# Heavy- and light-chain swaps in an antibody Fv against DNA polymerase III subunit beta

The target is DNA polymerase III subunit beta from Sphingomonadales, possibly a single domain of it.

Target sequence: MDTQTVISRLRKNKRQLRAAGLREISLFGSTATGKQSDTSDVDLAVRLDDVANLDLFRFAALTEKVRHLLGTPVDIVVEPARNPRIQEQINRDRLRVF

Starting antibody, heavy and light variable domains: VH: EVQLVESGGGLVQPGGSLRLSCAASEFTFYSRIMSWVRQAPGKGLEWVSVIINKYNDFYADSVKGRFTISRDNSKNTLYLQMNSLRAEDTGVYYCARAKKAGLKYWGQGTLVTVSS VL: DIQMTQSPSSLSASVGDRVTITCQASQDISNNVNWYQQKPGKAPKLLIFDASYLPTGVPSRFSASGSGTDFTFTISSLQPEDIATYYCHQMVFEPLTFGQGTRLEIK

In silico complex, binder last:
């Protein structure tokens, strides 16, 4: 899926995503740099309204909601990323959607 | 119905390495929670590791830095790379997949023995 | 880390008895407790999720309740096939901790 299609679908659904607790959402990785292949997942960095009680099942459900809205597999990381190398990649590649 | 089959267990010396595999027999959606759980002979269940996606994997303190969970979605296969093995790592290793809020699907386990 | 302390560690009861097993979390986990049954030589089986919900096919003699830090698992009328070890478990916050288990035997 091309970068602009992803951005458009995320922006179109901003209200629903905000209601689900996503404060900010950014592209990173191959879709953000335009280097995606047919088998690439869309990599998303998010900031949540409430990270203190992040529930693994709520996180999996959020991932499924975004996958459904985009129509393609996604990999979500909550910022700040636990792995500093992943956070550095996010900072280099970031395309902020909202 | 989901079926999980573990393989790759065996006898290994302390300090050695082993890679466990867990093959799923049915289609699995991306971002499913999958976990490794182990059980030493005659002991209780111990959580080892969980993966949600390639950016979100978590480990018990007893294995952190030594074990790596990974998943190949194209092969419907979960892996556990185990390095720097210790006698305390001996046990049956179960692969499990969550549904709703619990580990619903379990394999039958593969035995890992770490001994001289 | 969230510790799950299960009590008792073992118990014996007669067929038809009411059996109660408790589990205490070291911090508030809301209603996010699962209960597993493991028979000798078998993989664990999920009996109850989210503190009180029984999956389809689990006998109605099994029930559970609780919220916060204190959780209870009950077999209302013990049957011979209920011989097993029972575990409580939480898997919403790292580390995904099991209780130490309760070995249940029939007198």
């Amino acid at each position: 899926m091309d970068t602009q299609t992803v951005i458009s679908r995320l922006r179109k659904n901003k209200r629903q995503l905000r209601a689900a607790g996503l404060r900010e959402i950014s592209l990173f990785g191959s879709t953000a740099t335009g280097k995606q292949s047919d088998t690439s997942d869309v990599d998303l960095a998010v900031r949540l309204d409430d990270v203190a009680n992040l529930d693994l099942f709520r996180f999996a459900a959020l991932t499924e909601k975004v996958r459904h809205l985009l129509g393609t597999p996604v990999d979500i990381v909550v910022e700040p990323a636990r792995n500093p190398r992943i956070q550095e990649q996010i900072n280099r590649d970031r395309l902020r959607v909202f | 119905e989901v079926q999980l089959v573990e393989s790759g267990g065996g006898l290994v010396q302390p300090g050695g390495s082993l890679r466990l595999s867990c093959a799923a027999s049915e289609f699995t959606f991306y971002s499913r929670i999958m976990s490794w759980v182990r059980q030493a002979p005659g002991k209780g269940l111990e959580w080892v590791s969980v993966i949600i996606n390639k950016y979100n994997d978590f480990y018990a303190d007893s294995v952190k830095g030594r074990f790596t969970i990974s998943r190949d979605n194209s092969k419907n296969t979960l892996y556990l790379q185990m390095n720097s093995l210790r006698a305390e790592d001996t046990g049956v290793y179960y692969c499990a997949r969550a549904k709703k809020a619990g580990l619903k699907y379990w394999g039958q386990g593969t035995l890992v023995t770490v001994s001289s | 880390d969230i510790q799950m302390t299960q009590s008792p560690s073992s118990l014996s009861a007669s067929v038809g008895d009411r059996v109660t097993i408790t589990c205490q979390a070291s911090q508030d986990i809301s209603n996010n407790v699962n209960w597993y049954q493991q028979k000798p030589g078998k993989a664990p089986k999920l009996l109850i999720f989210d503190a009180s919900y029984l999956p389809t096919g689990v006998p109605s003699r099994f029930s559970a309740s609780g919220s916060g830090t204190d959780f209870t698992f009950t077999i209302s009328s013990l049957q011979p096939e209920d011989i097993a070890t029972y575990y409580c478990h939480q898997m919403v916050f790292e580390p995904l901790t099991f209780g130490q288990g309760t070995r249940l035997e029939i007198k």

Nothing here was measured: each complex was modelled, and designs were compared by how convincing the computed interface looked. Residues are numbered sequentially along each chain, not by an antibody scheme.

## 1. Heavy Y30K + K54A

This design changed two heavy-chain residues. Y30, in CDR-H1, only grazed target P73. K54, in CDR-H2, formed salt bridges with target D43 and D75 and lay against D75.

In the presence of Y30K + K54A, predicted binding to the target appears diminished, so the parent sequence stayed as it was. The model gave no pose reliable enough to read new contacts from. A likely reason is that alanine at 54 cannot pair with the two acids, though Y30K was never separated from it.

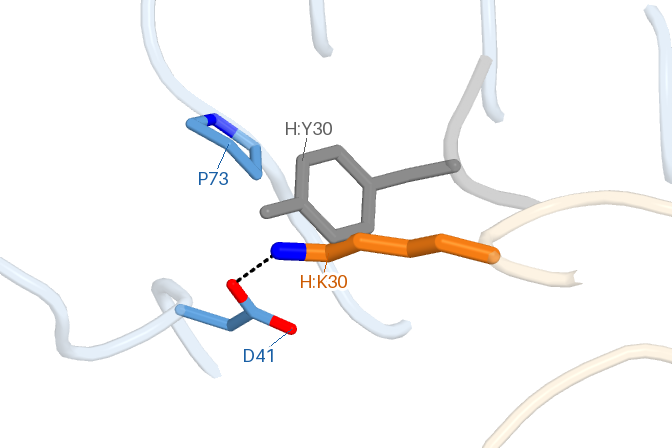
Heavy Y30K beside target D41 and P73, with the old side chain in gray, the new one in orange and the target in blue. Each close-up shows one of several predicted models, with close polar atoms joined by dashes; some don't hold up in repeat predictions, and the text doesn't count them.

## 2. Heavy A98K + light N32M + light V92I

Heavy A98, in CDR-H3, packed against target F57. Light N32, in CDR-L1, lightly touched D55. Light V92, in CDR-L3, packed on D55 and shared a backbone-to-backbone hydrogen bond with L56.

The model suggests that A98K + N32M + V92I leaves affinity for the target much lower than before, and the parent sequence was kept. Again the predicted pose was too uncertain to show what the new residues do. Lysine is far larger than alanine, so crowding near F57 is possible, but three edits arrived together and none can be singled out.

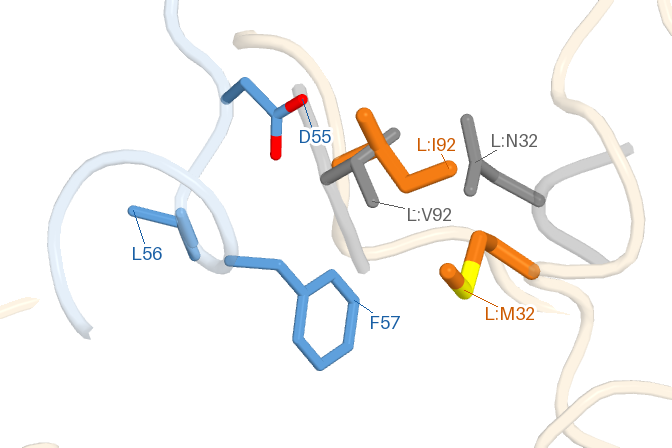
Light V92I and N32M, old and new side chains, near target D55, L56 and F57.

## 3. Heavy Y55T + heavy K100V + light V92L

Heavy Y55, in CDR-H2, packed on target F28, D43, D75, V77 and I86 and hydrogen-bonded to D43. Heavy K100, in CDR-H3, just reached F57. Light V92 had the D55 and L56 contacts described above.

Y55T + K100V + V92L weakens predicted binding to the target, and none of the three was kept. The new contacts could not be read with confidence. Threonine has no aromatic ring to cover so broad a patch, which may be the main loss, though the other two swaps could have contributed.

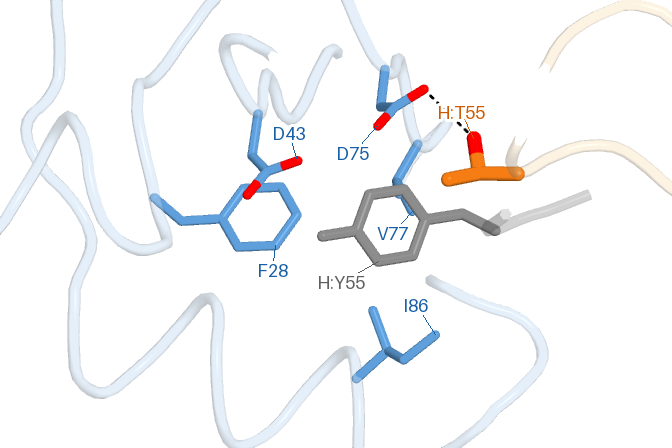
Heavy Y55T, old and new side chains, among target F28, D43, D75, V77 and I86.

## 4. Heavy Y30R + heavy N56T + heavy A101T

Y30 still only skimmed P73 in the parent sequence. N56, in CDR-H2, packed on target F59, and its side chain hydrogen-bonded to the backbone of I76. A101, in CDR-H3, made slight contact with F57.

Y30R + N56T + A101T in the binder: likely on par with the running best by prediction, so the parent sequence did not change. R30 held no lasting contact, T56 kept both of N56's interactions, and T101 now packed on F57. Meanwhile the unedited heavy I33 lost its packing on L56 and A60. Gains and losses may simply have offset each other.

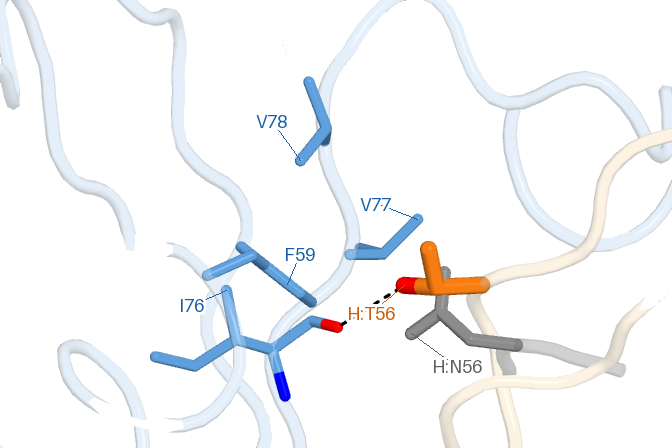
Heavy N56T, old and new side chains, near target F59, I76, V77 and V78.

## 5. Heavy K100G + light V92T + light F93Y

K100 brushed F57, and V92 packed on D55 while bonding backbone-to-backbone with L56. Light F93, in CDR-L3, packed on target N53 and L54.

Predicted binding of the target by this binder after K100G + V92T + F93Y remained comparable, and the parent sequence stood. G100 still grazed F57. T92 kept the backbone bond but lost D55, and Y93 kept N53 but lost L54. Heavy A101 and light N32 both picked up packing on F57. The backbone bond at 92 does not depend on the side chain, which may be why threonine was tolerated.

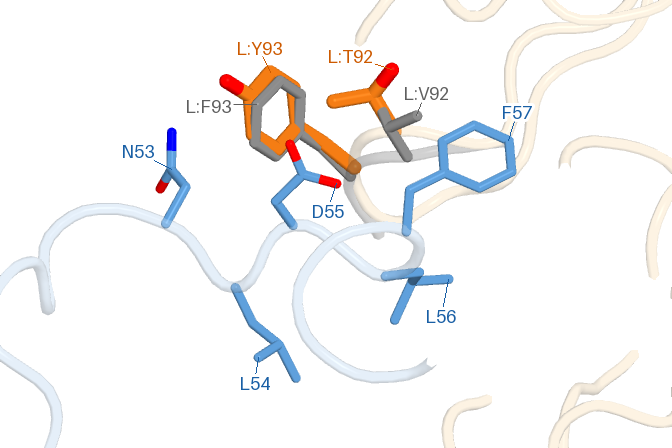
Light V92T and F93Y, old and new side chains, near target N53, L54, D55, L56 and F57.

## 6. Light F93M + light L96H

Both edits were in CDR-L3. F93 packed on target N53 and L54, and L96 packed on L56.

F93M + L96H renders the binder more potent at binding the target, according to the model, and both swaps entered the parent sequence. The contacts do not explain why. M93 had no lasting hold on the target, H96 only skimmed L56, heavy F58 stopped packing on L56, and the backbone bond between light V92 and L56 disappeared.

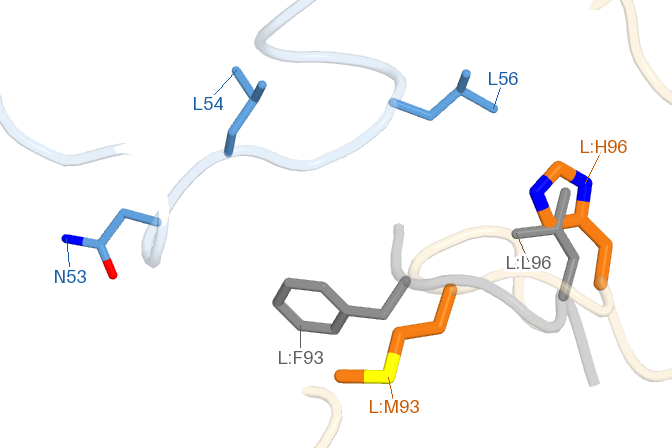
Light F93M and L96H, old and new side chains, near target N53, L54 and L56.

## 7. Heavy A101T + light P55Q + light V92K

In the new parent sequence, heavy A101 touched F57 only lightly, and light V92 did the same with D55 and L56. Light P55, in CDR-L2, had no stable contact with the target.

In the presence of A101T + P55Q + V92K, predicted binding to the target appears enhanced, and all three swaps were carried forward. None of the new side chains held a steady contact. The gains were elsewhere on the heavy chain: S31 hydrogen-bonded to E64, V50 packed on L56 and K100 packed on F57, while A98 lost F57. How the edits led to this is unclear, but with residue 92 at the margin, a charged side chain there probably costs little.

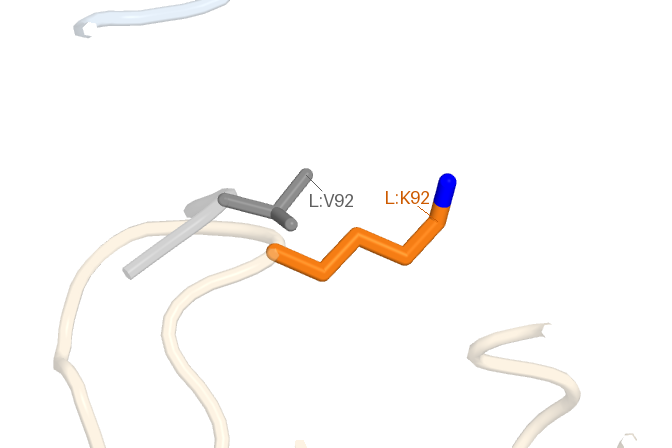
Light V92K, old and new side chains, with no target residue close enough to be drawn.

## 8. Heavy I33S + heavy K54Q + heavy A98G

I33, in CDR-H1, packed on target L56, F57 and A60. K54 formed a salt bridge with D43 and packed on D75. A98 now barely met F57.

The model suggests that I33S + K54Q + A98G leaves affinity for the target far lower than before, so the parent sequence was retained. No trustworthy pose came out of it. Serine is small and polar where isoleucine filled a greasy site, and glutamine has no charge to offer D43; either could account for the drop.

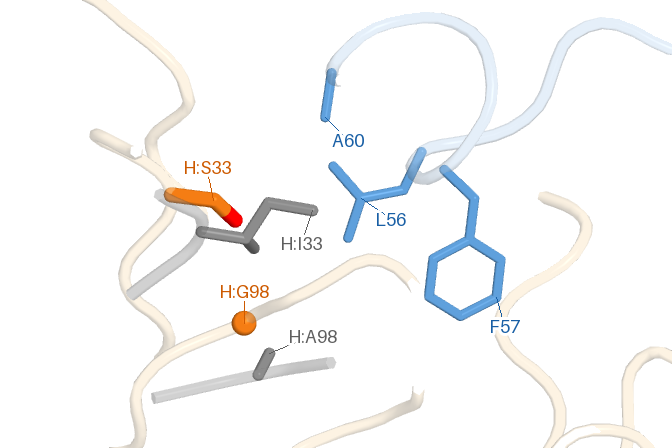
Heavy I33S and A98G, old and new side chains, near target L56, F57 and A60.

## 9. Heavy Y30H + heavy I52R + heavy K54R

Y30 now packed on P73. I52, in CDR-H2, packed on target L56 and F59, and K54 had its D43 salt bridge and D75 packing.

Y30H + I52R + K54R strongly weakens predicted binding to the target, and the parent sequence was left alone. H30 only grazed R67, and S31 lost its hydrogen bond to E64. Yet R52 still packed on L56 and F59, and R54 paired with both D43 and D75. Contacts alone therefore do not account for so large a fall; a charge set among hydrophobic residues at 52 is one possible cost.

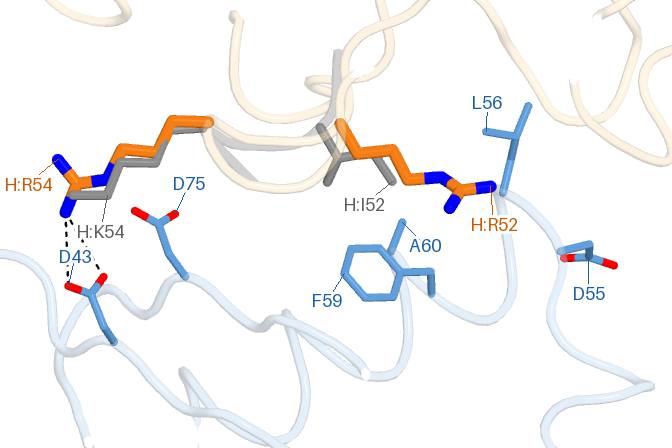
Heavy I52R and K54R, old and new side chains, near target D43, D55, L56, F59, A60 and D75.

## 10. Heavy S31N + heavy I52L + heavy N56T

S31, in CDR-H1, hydrogen-bonded to E64. I52 packed on L56 and F59. N56 packed on F59, with its side chain bonded to the backbone of I76.

S31N + I52L + N56T in the binder: likely a better binder than the running best, as predicted, and the three swaps became part of the parent sequence. N31's side chain hydrogen-bonded to the backbone of A60 and packed on A60 and T63, in exchange for the E64 bond. L52 kept L56 and F59 and added A60. T56 kept only F59, and I33 lost A60. The larger asparagine and the still-greasy leucine plausibly helped, but they were not tested apart.

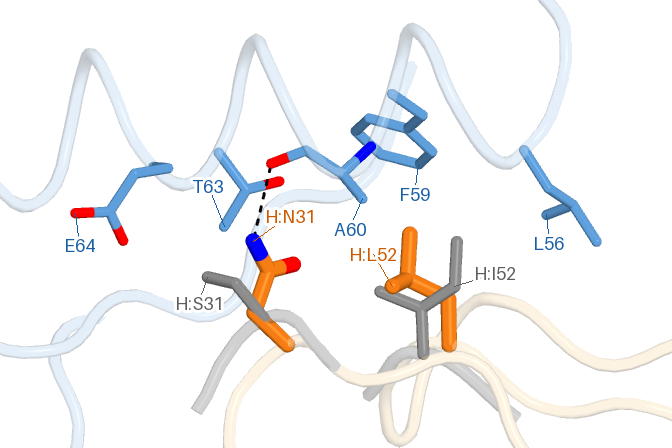
Heavy I52L and S31N, old and new side chains, near target L56, F59, A60, T63 and E64.

## 11. Heavy N31H + heavy K100G + light E94F

N31 had the A60 and T63 contacts just described. K100 packed on F57, and light E94, in CDR-L3, packed on L56.

Predicted binding of the target by this binder after N31H + K100G + E94F deteriorated sharply, and the parent sequence was unchanged. The whole pose shifted. H31 moved to P73 and V74, G100 merely grazed F57, and F94 stayed on L56. Y30 lost R67 and its bond to the V74 backbone, I33 lost F57, and heavy K64 ended up near the like-charged R82. N53 gained packing on D75 and T56 a bond to the I76 backbone, evidently too little to compensate. Glycine has no side chain with which to cover F57, but the shift could stem from any of the three.

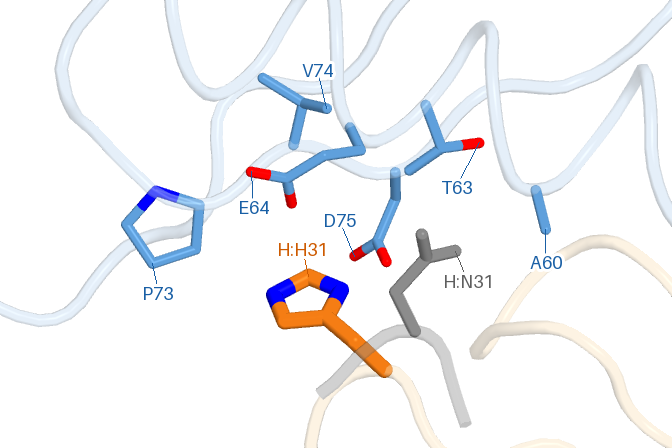
Heavy N31H, old and new side chains, near target A60, T63, E64, P73, V74 and D75.

## 12. Heavy Y55R + heavy D57E + heavy K99P

Y55 still packed on F28, D43, D75, V77 and I86 and bonded to D43. D57, in CDR-H2, met R82 twice, through a backbone hydrogen bond and a salt bridge. K99, in CDR-H3, hardly touched F57.

Y55R + D57E + K99P renders the binder much less potent at binding the target, in the model's estimate, and nothing was carried over. R55 made a salt bridge with D43 and kept F28, V77 and I86, but E57 only skimmed R82 and P99 touched nothing steadily. N53 lost its bond to the I76 backbone, K54 its salt bridge with D43, and F58 its packing on L56. Arginine supplies charge but no aromatic ring, which may be part of the problem.

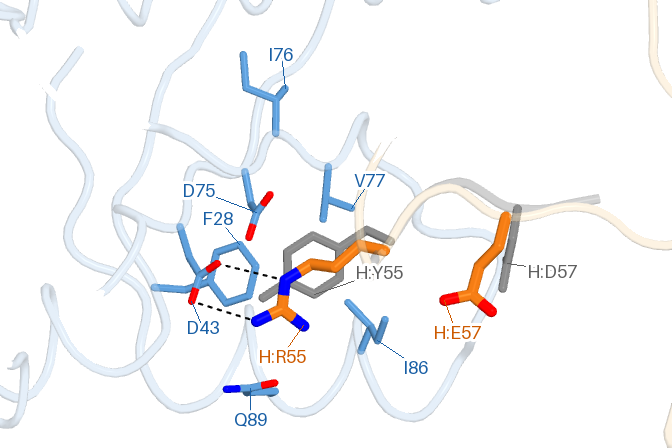
Heavy Y55R and D57E, old and new side chains, near target F28, D43, D75, I76, V77, I86 and Q89.

## 13. Heavy F58Y + light M93Y

F58, in CDR-H2, packed on L56 and R82. Light M93 had no stable target contact.

In the presence of F58Y + M93Y, predicted binding to the target appears unaffected, and the parent sequence remained in place. Y58 packed on the same two residues, and Y93 was as detached as M93. Tyrosine retains phenylalanine's ring, which probably explains the easy exchange at 58.

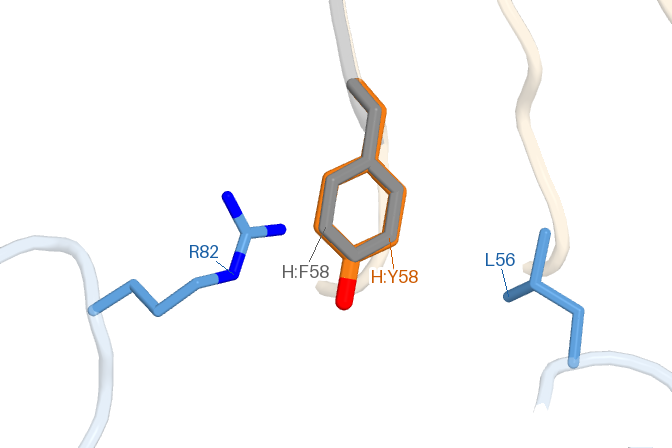
Heavy F58Y, old and new side chains, near target L56 and R82.

## 14. Heavy N31Y + heavy Y55E + light E94L

N31 held A60 and T63, Y55 covered its five-residue patch, and light E94 packed on L56.

The model suggests that N31Y + Y55E + E94L leaves affinity for the target far lower than before, so the parent sequence was kept. The pose shifted again. Y31 just touched E64, E55 kept only V77, and L94 moved to L54, with packing and a backbone-to-backbone bond. Y30 lost R67, P73 and V74. New contacts from T56 to the I76 backbone, F58 to L54 and Y59 to R82 did not make up for this. Glutamate near D43 and D75 would be expected to repel them.

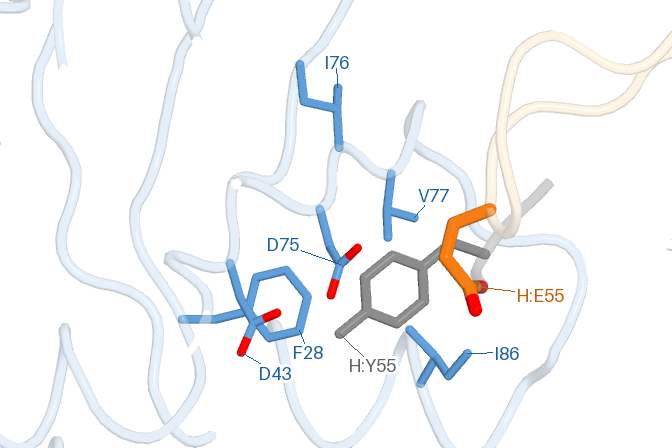
Heavy Y55E, old and new side chains, near target F28, D43, D75, I76, V77 and I86.

## 15. Heavy Y30F + heavy V50S + heavy Y55N

By now Y30 packed on R67 and P73, and its side chain bonded to the V74 backbone. V50, in CDR-H2, packed on L56, and Y55 had its usual contacts.

Y30F + V50S + Y55N greatly weakens predicted binding to the target, and the parent sequence survived intact. F30 kept R67 and P73 but, without a hydroxyl, lost the V74 bond. S50 had no steady contact, N55 kept only V77 and I86, and N53 lost the I76 backbone. Lost aromatic and greasy surface is the likely theme, with the shares unknown.

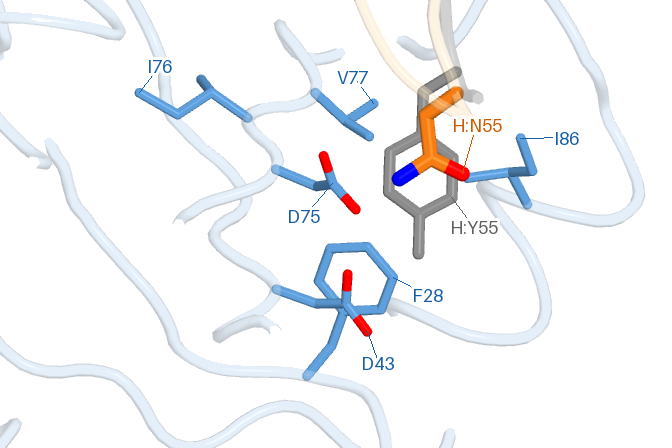
Heavy Y55N, old and new side chains, near target F28, D43, D75, I76, V77 and I86.

## Where it ended, and what this target wants

The overall best is the design from section 10. It carries heavy S31N, I52L, N56T and A101T, and light P55Q, V92K, F93M and L96H. It is predicted to be far better than the starting antibody, with a confidently modelled interface.

Final sequence: VH: EVQLVESGGGLVQPGGSLRLSCAASEFTFYNRIMSWVRQAPGKGLEWVSVILNKYTDFYADSVKGRFTISRDNSKNTLYLQMNSLRAEDTGVYYCARAKKTGLKYWGQGTLVTVSS VL: DIQMTQSPSSLSASVGDRVTITCQASQDISNNVNWYQQKPGKAPKLLIFDASYLQTGVPSRFSASGSGTDFTFTISSLQPEDIATYYCHQMKMEPHTFGQGTRLEIK

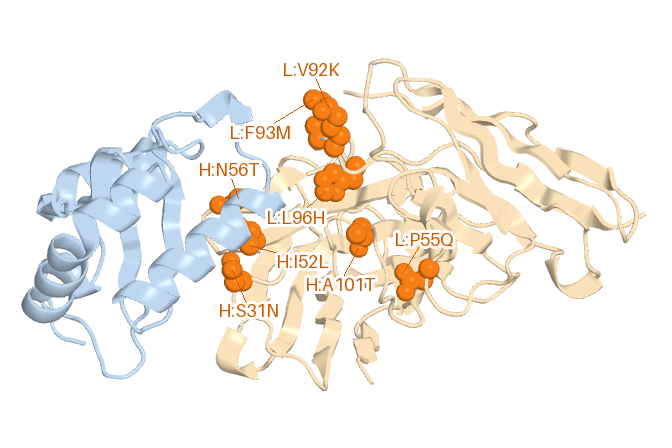
The whole final complex, target in pale blue and binder in pale orange, with side chains that differ from the start shown as orange spheres.

The predictions favor a heavy-chain-led interface. At its center, heavy Y55 wants to stay an aromatic residue that can also hydrogen-bond to D43: threonine, arginine, glutamate and asparagine all appeared in poorer designs, though always with other edits. Next to it, K54 should probably keep its positive charge for D43 and D75. Alanine and glutamine came with losses, and so did arginine, but alongside a charge at 52.

Facing target L56, F57, F59 and A60, heavy 33, 50 and 52 look best greasy. Leucine at 52 came with a gain, while serine at 33 or 50 and arginine at 52 came with large losses. Position 58 accepts phenylalanine or tyrosine. In CDR-H1, asparagine at 31 is favored over histidine or tyrosine, and tyrosine at 30 seems worth keeping once it reaches R67, P73 and V74. D57 suits R82, and its one tested replacement, glutamate, fared badly in company.

The light chain matters less through direct contact, but it is not free to vary. Positions 92, 93 and 96 took changes that accompanied gains without clear contacts to explain them, whereas phenylalanine or leucine at 94 appeared only in much poorer designs. What to avoid, then, is acid near D43 and D75, small polar residues in the greasy center, and several simultaneous changes to heavy-chain contacts that already work.